# Replacements in a nanobody designed against a Thermotoga protein

The target was a ribosomal protein eL8/eL30/eS12/Gadd45 domain-containing protein from Thermotoga.

Target sequence: MEDQIRRKVYSYIGFAVRARKIVFGKERIRAYIRSPREKKLIIIAEDTSERMKRDTIMRCENKKVPYVIMFSKEELGRLLDKPAVSVIGLEEDNLIDAILGMVK

Starting nanobody sequence: QLQLVESGGGLVQAGGSLRLSCTASGSGNYMGWFRQGPGKEREFVASIGVVTGRTYYVDSVKGRFTISRDNAKNTLYLQMNSLKSEDTAVYYCAASYLGGGGEYSHWGKGTRVTVSS

A model of the two together, with the target as the first chain:
């Protein structure tokens, strides 16, 4: 369960989108994972293909980037005015800290 | 809340085998086994990624212990072979919704394993 947590996390992602502090897209996500940023968080949609999940998770683990599997591709896409988005990364440190505290 | 319940602990002779189980009320992204021997700090034993199936073991148990998971039953297992007296400990099941970070925030109450000489 975590309906309250899911809603709060979704709202925080919305804030990051409005602040233009979000990364999506295959190559941009890979660069984000490799980047020297101190604080990172990857969100992987629950209905992402198993192949893409495994690839993204492996890249995150190799660079010690925290990740969660949460929301649908449609839900993430809606925040970004796209039909579907499989993976996003956050670029706002305070929102990253808040989400990490809620899902841990 | 993710709830974890261990079972399968007991008394076993050195050289013997034992299989621990951990039933979870839901699924995290990582699950693992930790243990705490008398007068010692809790130490990592083994972990498995729920999605990837990748396993990791502390060196002292490699080749003797096998971690596995039944996804349909939300059950984590630890097969312990060639047991030694130093394996005597309370064994804890652990899980996390966060991947990539290494910290576990959900813990079972533990199951006691005693290995006699």
């Amino acid at each position: 369960m975590e309906d309250q947590i899911r809603r709060k996390v979704y709202s925080y992602i919305g804030f990051a989108v409005r602040a233009r502090k979000i990364v999506f897209g295959k190559e941009r996500i890979r660069a984000y994972i490799r980047s020297p940023r101190e604080k990172k968080l990857i969100i992987i949609a629950e209905d992402t293909s198993e192949r893409m999940k495994r690839d993204t998770i492996m890249r995150c683990e190799n660079k010690k980037v925290p990740y969660v599997i949460m929301f649908s591709k449609e839900e993430l896409g809606r925040l970004l005015d796209k039909p579907a988005v499989s993976v996003i990364g956050l670029e706002e440190d305070n929102l990253i800290d808040a989400i990490l505290g809620m899902v841990k | 809340q993710l709830q974890l319940v261990e079972s399968g602990g007991g008394l076993v002779q050195a050289g013997g085998s034992l299989r621990l189980s951990c039933t979870a009320s839901g699924s995290g992204n990582y699950m693992g086994w930790f243990r705490q021997g008398p007068g010692k700090e809790r130490e990592f034993v083994a972990s498995i990624g729920v999605v990837t199936g990748r396993t990791y073991y502390v060196d002292s148990v490699k080749g003797r212990f096998t971690i596995s998971r039944d996804n349909a039953k939300n059950t984590l297992y630890l097969q312990m072979n060639s047991l030694k007296s130093e394996d005597t400990a309370v064994y804890y099941c652990a899980a996390s919704y966060l991947g990539g970070g290494g910290e576990y925030s959900h813990w079972g109450k533990g199951t006691r394993v005693t290995v006699s000489s």

All structures and binding effects were computed rather than measured, and they may be mistaken.

## p.Gly53Trp

Binder Gly53, which had no stable contact with the target, was replaced with tryptophan. Once p.Gly53Trp was introduced, the predicted interaction persisted essentially unaltered. The indole found no partner, binder Tyr30 stopped packing against target Glu61, and the backbones of binder Val51 and Thr52 lost their hydrogen bonds to target Arg54. The contacts did not explain why these losses cost so little. The starting design remained the parent, the basis for the next mutant.

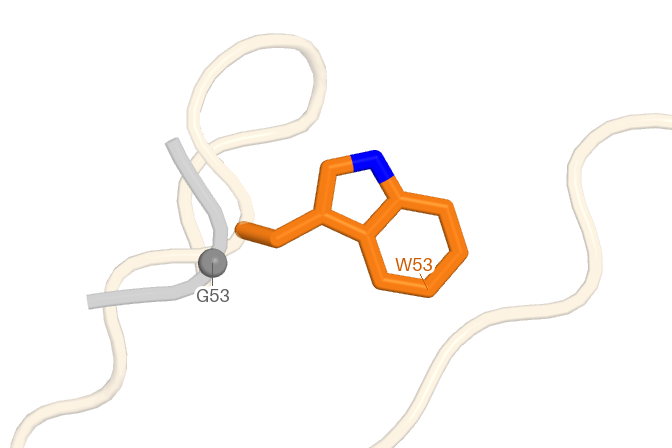
The p.Gly53Trp site, with no target residue near enough to draw; close-ups show the old side chain in gray, the new one in orange and target residues in blue. In every panel, a dashed line is a polar contact in that particular model; the text counts only contacts that most of the models share.

## p.Gly100Ser

Serine replaced binder Gly100, which only grazed target Glu61, Lys64, Val65 and Tyr67. Predicted binding, given p.Gly100Ser, stayed about level. Ser100 rested against target Glu61 and Tyr67 and hydrogen-bonded to the backbone of Val65. A hydroxyl must shed water to make such a bond, which may have cancelled the gain. The parent kept its glycine.

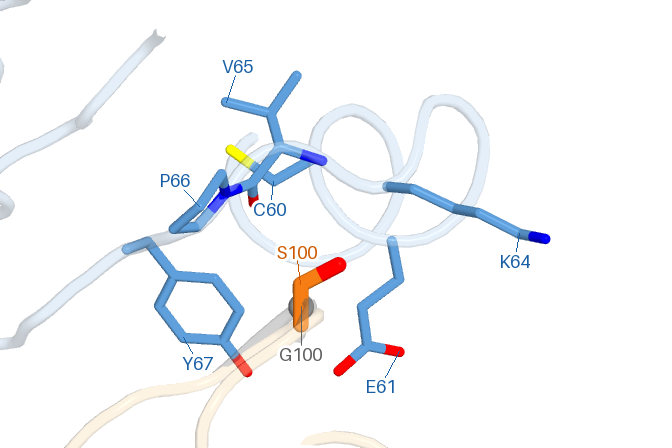
The p.Gly100Ser site with target Cys60, Glu61, Lys64, Val65, Pro66 and Tyr67.

## p.Gly100Asp

The same glycine, in glancing contact with target Glu61, Lys64, Val65 and Tyr67, was changed to aspartate. The p.Gly100Asp variant was predicted to bind less tightly than the parent. It could not be placed reliably on the target, so its contacts were unknown. Because serine was tolerated, repulsion between the new carboxylate and target Glu61 was a plausible cause. The replacement was dropped.

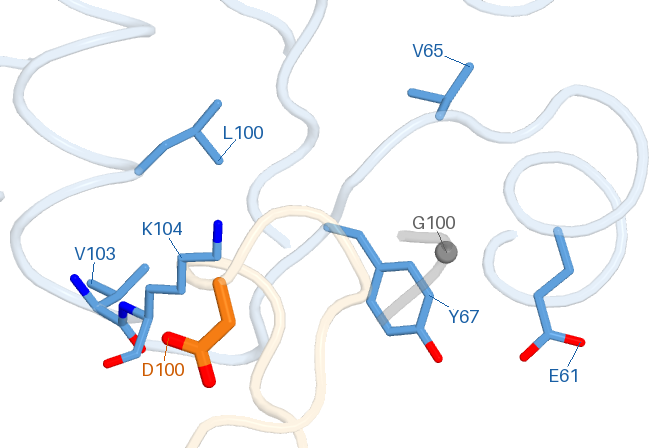
The p.Gly100Asp variant laid onto the parent's pose, with target Glu61, Val65, Tyr67, Leu100, Val103 and Lys104.

## p.Tyr30Arg/p.Gly99Ala

Arginine replaced binder Tyr30, which packed against and hydrogen-bonded to target Glu61, while alanine replaced binder Gly99, which shared a main-chain hydrogen bond with target Tyr67. In this mutant, computed target binding was diminished. No dependable model of the complex emerged. The added methyl group may have disturbed the backbone pairing, or the long, charged arginine may have fitted poorly, but the effects could not be separated. Neither was kept.

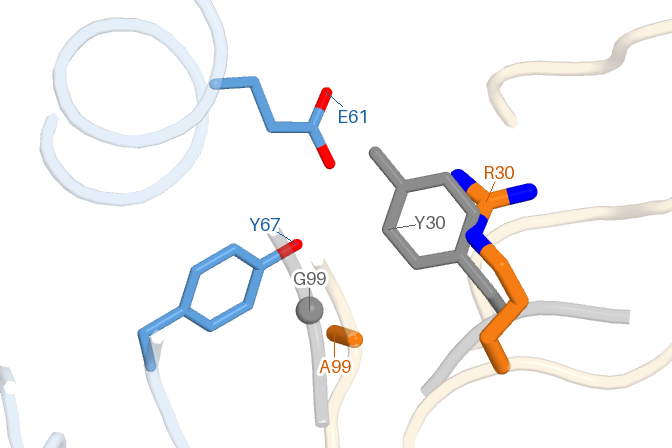
The p.Tyr30Arg/p.Gly99Ala sites with target Glu61 and Tyr67.

## p.Gly101Thr

Binder Gly101, which lacked a lasting target contact, became threonine. Within this glycine-rich loop, p.Gly101Thr was predicted to favor binding. Thr101 lay against target Pro66, whose ring offers a nonpolar surface suited to threonine's methyl group. The branched side chain may also have stiffened the loop, lowering the cost of ordering it on the target. This mutant became the parent.

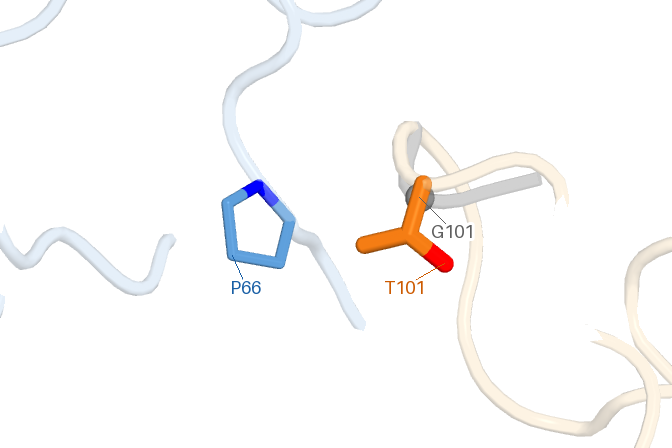
The p.Gly101Thr site with target Pro66.

## p.Leu98Val

Binder Leu98, which touched target Leu100, was shortened to valine. With p.Leu98Val in place, the modelled interaction strengthened. Val98 kept the contact with target Leu100 and added Pro66 and Val68. Valine branches closer to the backbone than leucine does, and that compact shape probably sat more snugly in this hydrophobic patch. The replacement was carried forward.

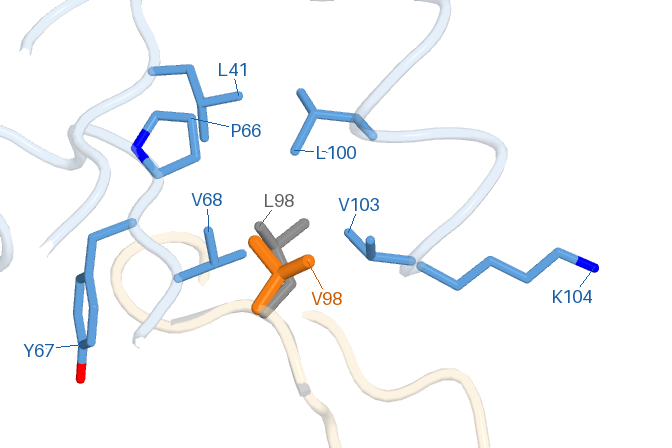
The p.Leu98Val site with target residues including Leu41, Pro66, Val68, Leu100 and Val103.

## p.Gly100Val

Valine was placed at binder Gly100, which still brushed target Glu61, Lys64, Val65 and Tyr67. Expected binding, given p.Gly100Val, held roughly level. Val100 packed against each of those residues. Elsewhere, binder Asn29 met target Tyr67, binder Thr52 met target Met58, and binder Arg54 hydrogen-bonded to target Asn62. However, binder Val51 left target Lys53, binder Val98 left target Pro66, and binder Tyr56 lost a hydrogen bond to target Glu61. Gains and losses apparently balanced, and the parent was retained.

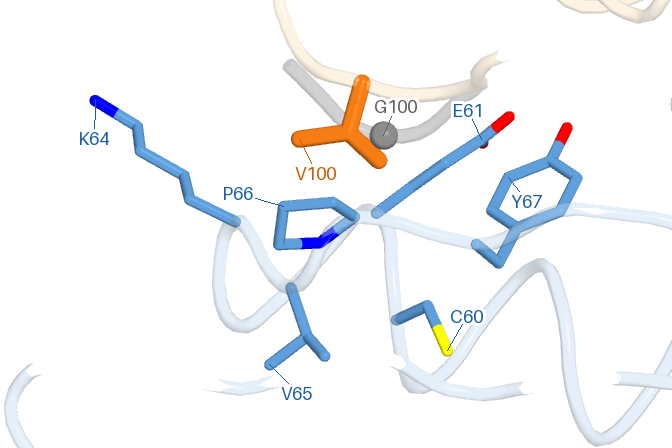
The p.Gly100Val site with target Cys60, Glu61, Lys64, Val65, Pro66 and Tyr67.

## p.Asn29Ala/p.Tyr30Val

Alanine replaced binder Asn29, which lay against target Ile69, and valine replaced binder Tyr30, which by now only skimmed target Glu61 and Tyr67. The complex with this variant was predicted to be far tighter than that with the parent. Ala29 settled against target Tyr67, whereas Val30 had no steady partner. Binder Ser105 gained a hydrogen bond to the backbone of target Lys104, and binder Tyr56 lost its bond to target Glu61. Smaller, nonpolar side chains may have fitted better around the target's Tyr67 ring, although neither replacement could be credited alone. Both passed into the new parent.

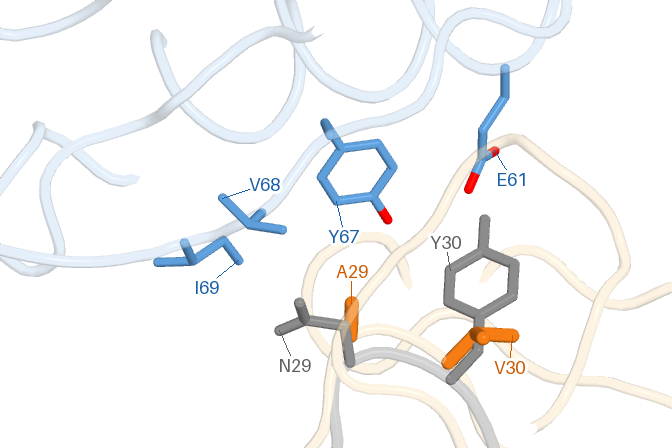
The p.Asn29Ala/p.Tyr30Val sites with target Glu61, Tyr67, Val68 and Ile69.

## p.Tyr97Gln

Binder Tyr97, which leaned on target Met1, was exchanged for glutamine. In mutant p.Tyr97Gln, predicted target binding was greatly diminished, and no trustworthy binding arrangement was obtained. A flexible, polar amide was probably a poor substitute for an aromatic ring beside methionine, and the ring may also have supported its own loop. The parent kept Tyr97.

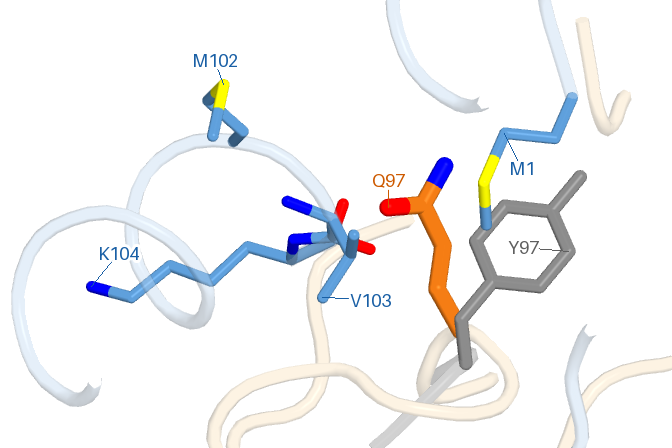
The p.Tyr97Gln variant laid onto the parent's pose, with target Met1, Met102, Val103 and Lys104.

## p.Ser105Met

Methionine replaced binder Ser105, which touched target Lys104 and hydrogen-bonded to its backbone. In this part of the binding region, p.Ser105Met was computed to disfavor binding. The nanobody adopted a different pose, with Met105 against target Phe15 and Arg18. Methionine is longer than serine and has no hydroxyl, so it probably could not preserve the hold on the target's last residue. It was not retained.

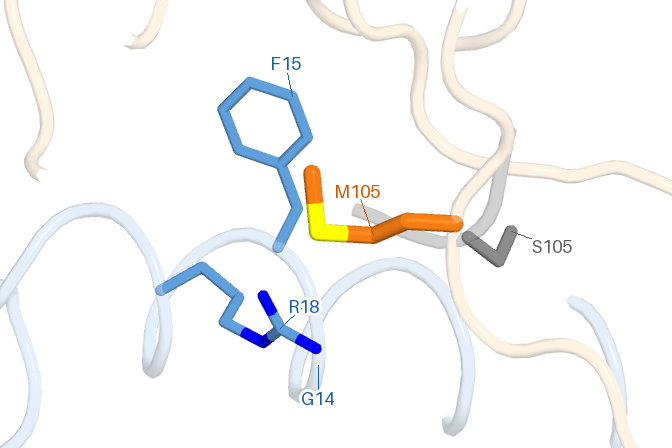
The p.Ser105Met site, with the parent laid onto the new pose, beside target Gly14, Phe15 and Arg18.

## p.Thr52Ile/p.Val98Phe

Isoleucine replaced binder Thr52, which contacted target Arg54 and Ile57 and hydrogen-bonded to that arginine through its own backbone. Phenylalanine replaced binder Val98, which sat against target Pro66, Val68 and Leu100. Once both were introduced, the predicted interaction weakened.

Ile52 touched target Ile57 and Met58 but lacked the hydrogen bond. Phe98 left target Pro66 and contacted Leu41, Val68, Ile99, Leu100 and Val103. Binder Ser105 shifted from target Lys104 to Val103, and both it and binder His106 lost hydrogen bonds to the Lys104 backbone. The extra bulk may have bought hydrophobic contact at the expense of polar bonds, though neither replacement was tested alone. The parent stood.

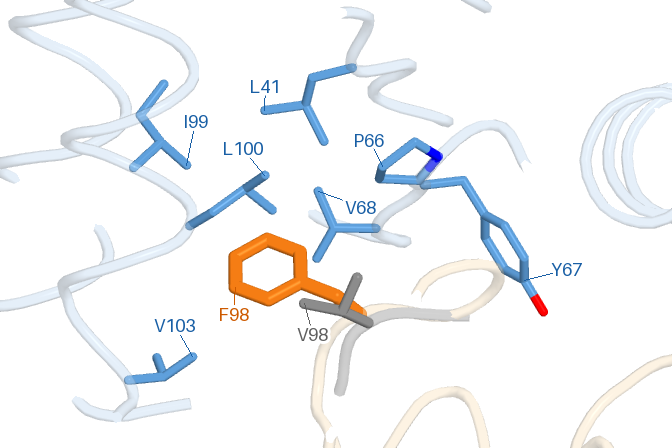
The p.Val98Phe site with target Leu41, Pro66, Tyr67, Val68, Ile99, Leu100 and Val103.

## p.Arg54Glu

The binder's own Arg54, which rested on target Met58, was changed to glutamate. Modelled binding, given this charge reversal, stayed about level. Glu54 also rested on Met58, suggesting that the contact relied on the methylene groups common to both side chains more than on charge. Arginine remained in the parent.

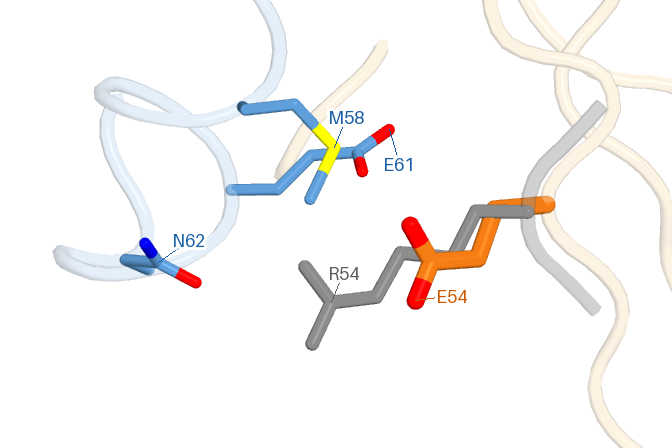
The p.Arg54Glu site with target Met58, Glu61 and Asn62.

## p.Gly99Phe

Phenylalanine replaced binder Gly99, whose backbone hydrogen-bonded to that of target Tyr67. The p.Gly99Phe variant was expected to bind far less tightly than the parent. The hydrogen bond survived, Phe99 packed against target Glu61 and Tyr67, and binder Val98 reached target Val103. Yet binder Ala29 parted from target Tyr67, and binder Val98 and Thr101 both parted from target Pro66. Making room for the ring probably displaced these neighbors. Glycine was retained.

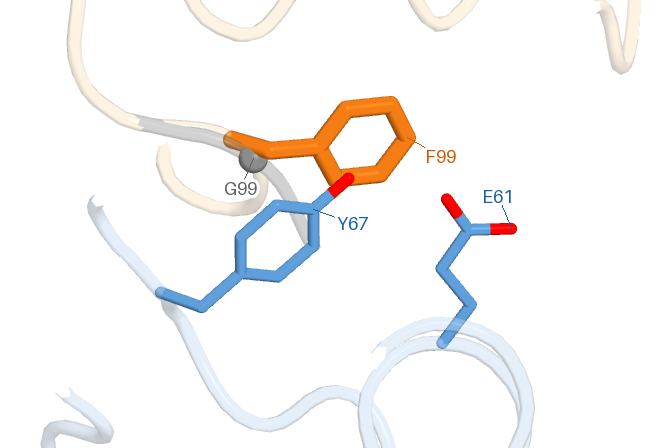
The p.Gly99Phe site with target Glu61 and Tyr67.

## p.Thr52Glu

Glutamate replaced binder Thr52, which packed against target Arg54 and Ile57 and used its backbone to hydrogen-bond to the arginine. In mutant p.Thr52Glu, predicted target binding was essentially preserved. Glu52 kept the Ile57 contact but lost those with target Arg54, and it lay near the like charge of target Glu61. These contacts did not account for the tolerance. The parent was unchanged.

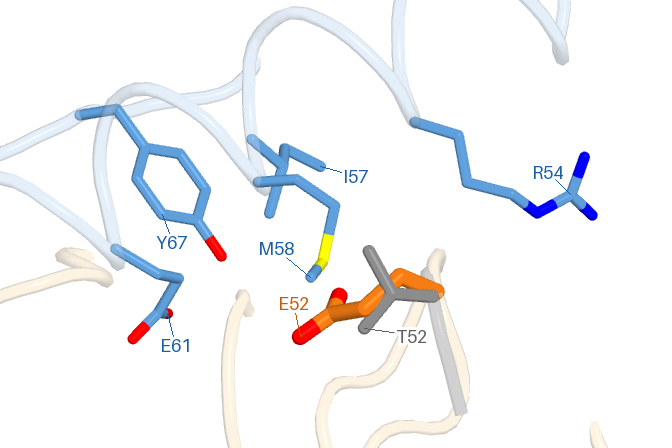
The p.Thr52Glu site with target Arg54, Ile57, Met58, Glu61 and Tyr67.

## p.Gly49Ser

Binder Gly49, which made no persistent target contact, became serine. At this position, p.Gly49Ser was predicted to favor binding. Ser49 hydrogen-bonded to target Glu61, and binder Val51 gained packing against target Arg54. The short hydroxyl side chain probably supplied a donor to the carboxylate without crowding its neighbors. This mutant became the parent.

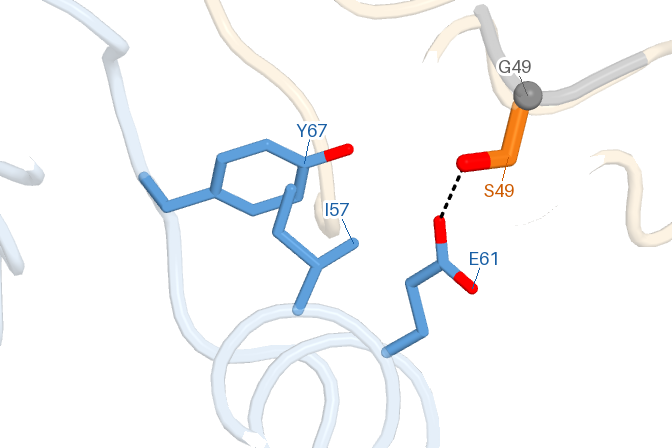
The p.Gly49Ser site with target Ile57, Glu61 and Tyr67.

## p.Ala29Tyr

Binder Ala29, which lay against target Tyr67, was enlarged to tyrosine. Once p.Ala29Tyr was introduced, the computed interaction weakened sharply. Tyr29 had no stable target contact, and packing against target Arg54 passed from binder Val51 to Thr52. A space that suited a methyl group was probably too small for a phenol ring. The parent kept alanine.

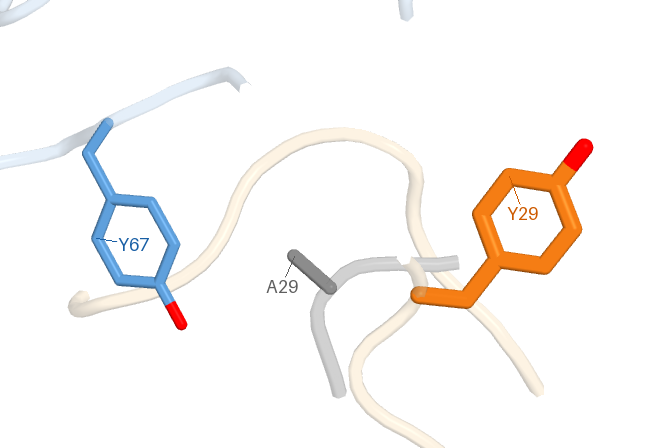
The p.Ala29Tyr site with target Tyr67.

## p.Asn29Ala/p.Tyr30Val/p.Gly49Ser/p.Leu98Val/p.Gly101Thr

The best design of the series combined these replacements and was predicted to bind far better than the starting nanobody, through a confidently modelled interface.

Final sequence: QLQLVESGGGLVQAGGSLRLSCTASGSGAVMGWFRQGPGKEREFVASISVVTGRTYYVDSVKGRFTISRDNAKNTLYLQMNSLKSEDTAVYYCAASYVGGTGEYSHWGKGTRVTVSS

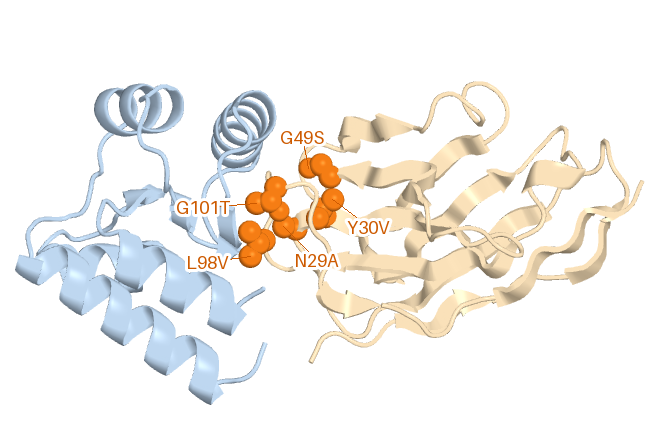
The whole final complex, with the target in pale blue, the binder in pale orange and side chains that differ from the start as orange spheres.

The predictions favored a binder that fitted closely along the target strand around Tyr67. Binder Gly99 paired with its backbone, a small Ala29 met Tyr67, and Thr101 covered target Pro66. A compact, hydrophobic Val98 contacted target Pro66, Val68, Leu100 and Val103. Nearby, the binder's aromatic Tyr97 lay against target Met1 and Val103, and its small, polar Ser105 bonded to the backbone of target Lys104.

Along the helix bearing target Glu61, the predictions favored a short hydrogen-bond donor, serine, at binder position 49. Binder Val51 and Thr52 packed against target Ile57 and offered their backbones to target Arg54. Binder Arg54 touched target Met58, formed a salt bridge with Glu61 and hydrogen-bonded to Asn62, although positions 52 and 54 had each tolerated glutamate before Ser49 was added.

The predictions disfavored aromatic bulk at binder positions 29 and 99, glutamine at 97, methionine at 105, and aspartate at 100, where serine and valine were neutral. They also disfavored p.Tyr30Arg/p.Gly99Ala and p.Thr52Ile/p.Val98Phe as pairs. Overall, they favored small side chains that added contact while leaving their neighbors' packing intact.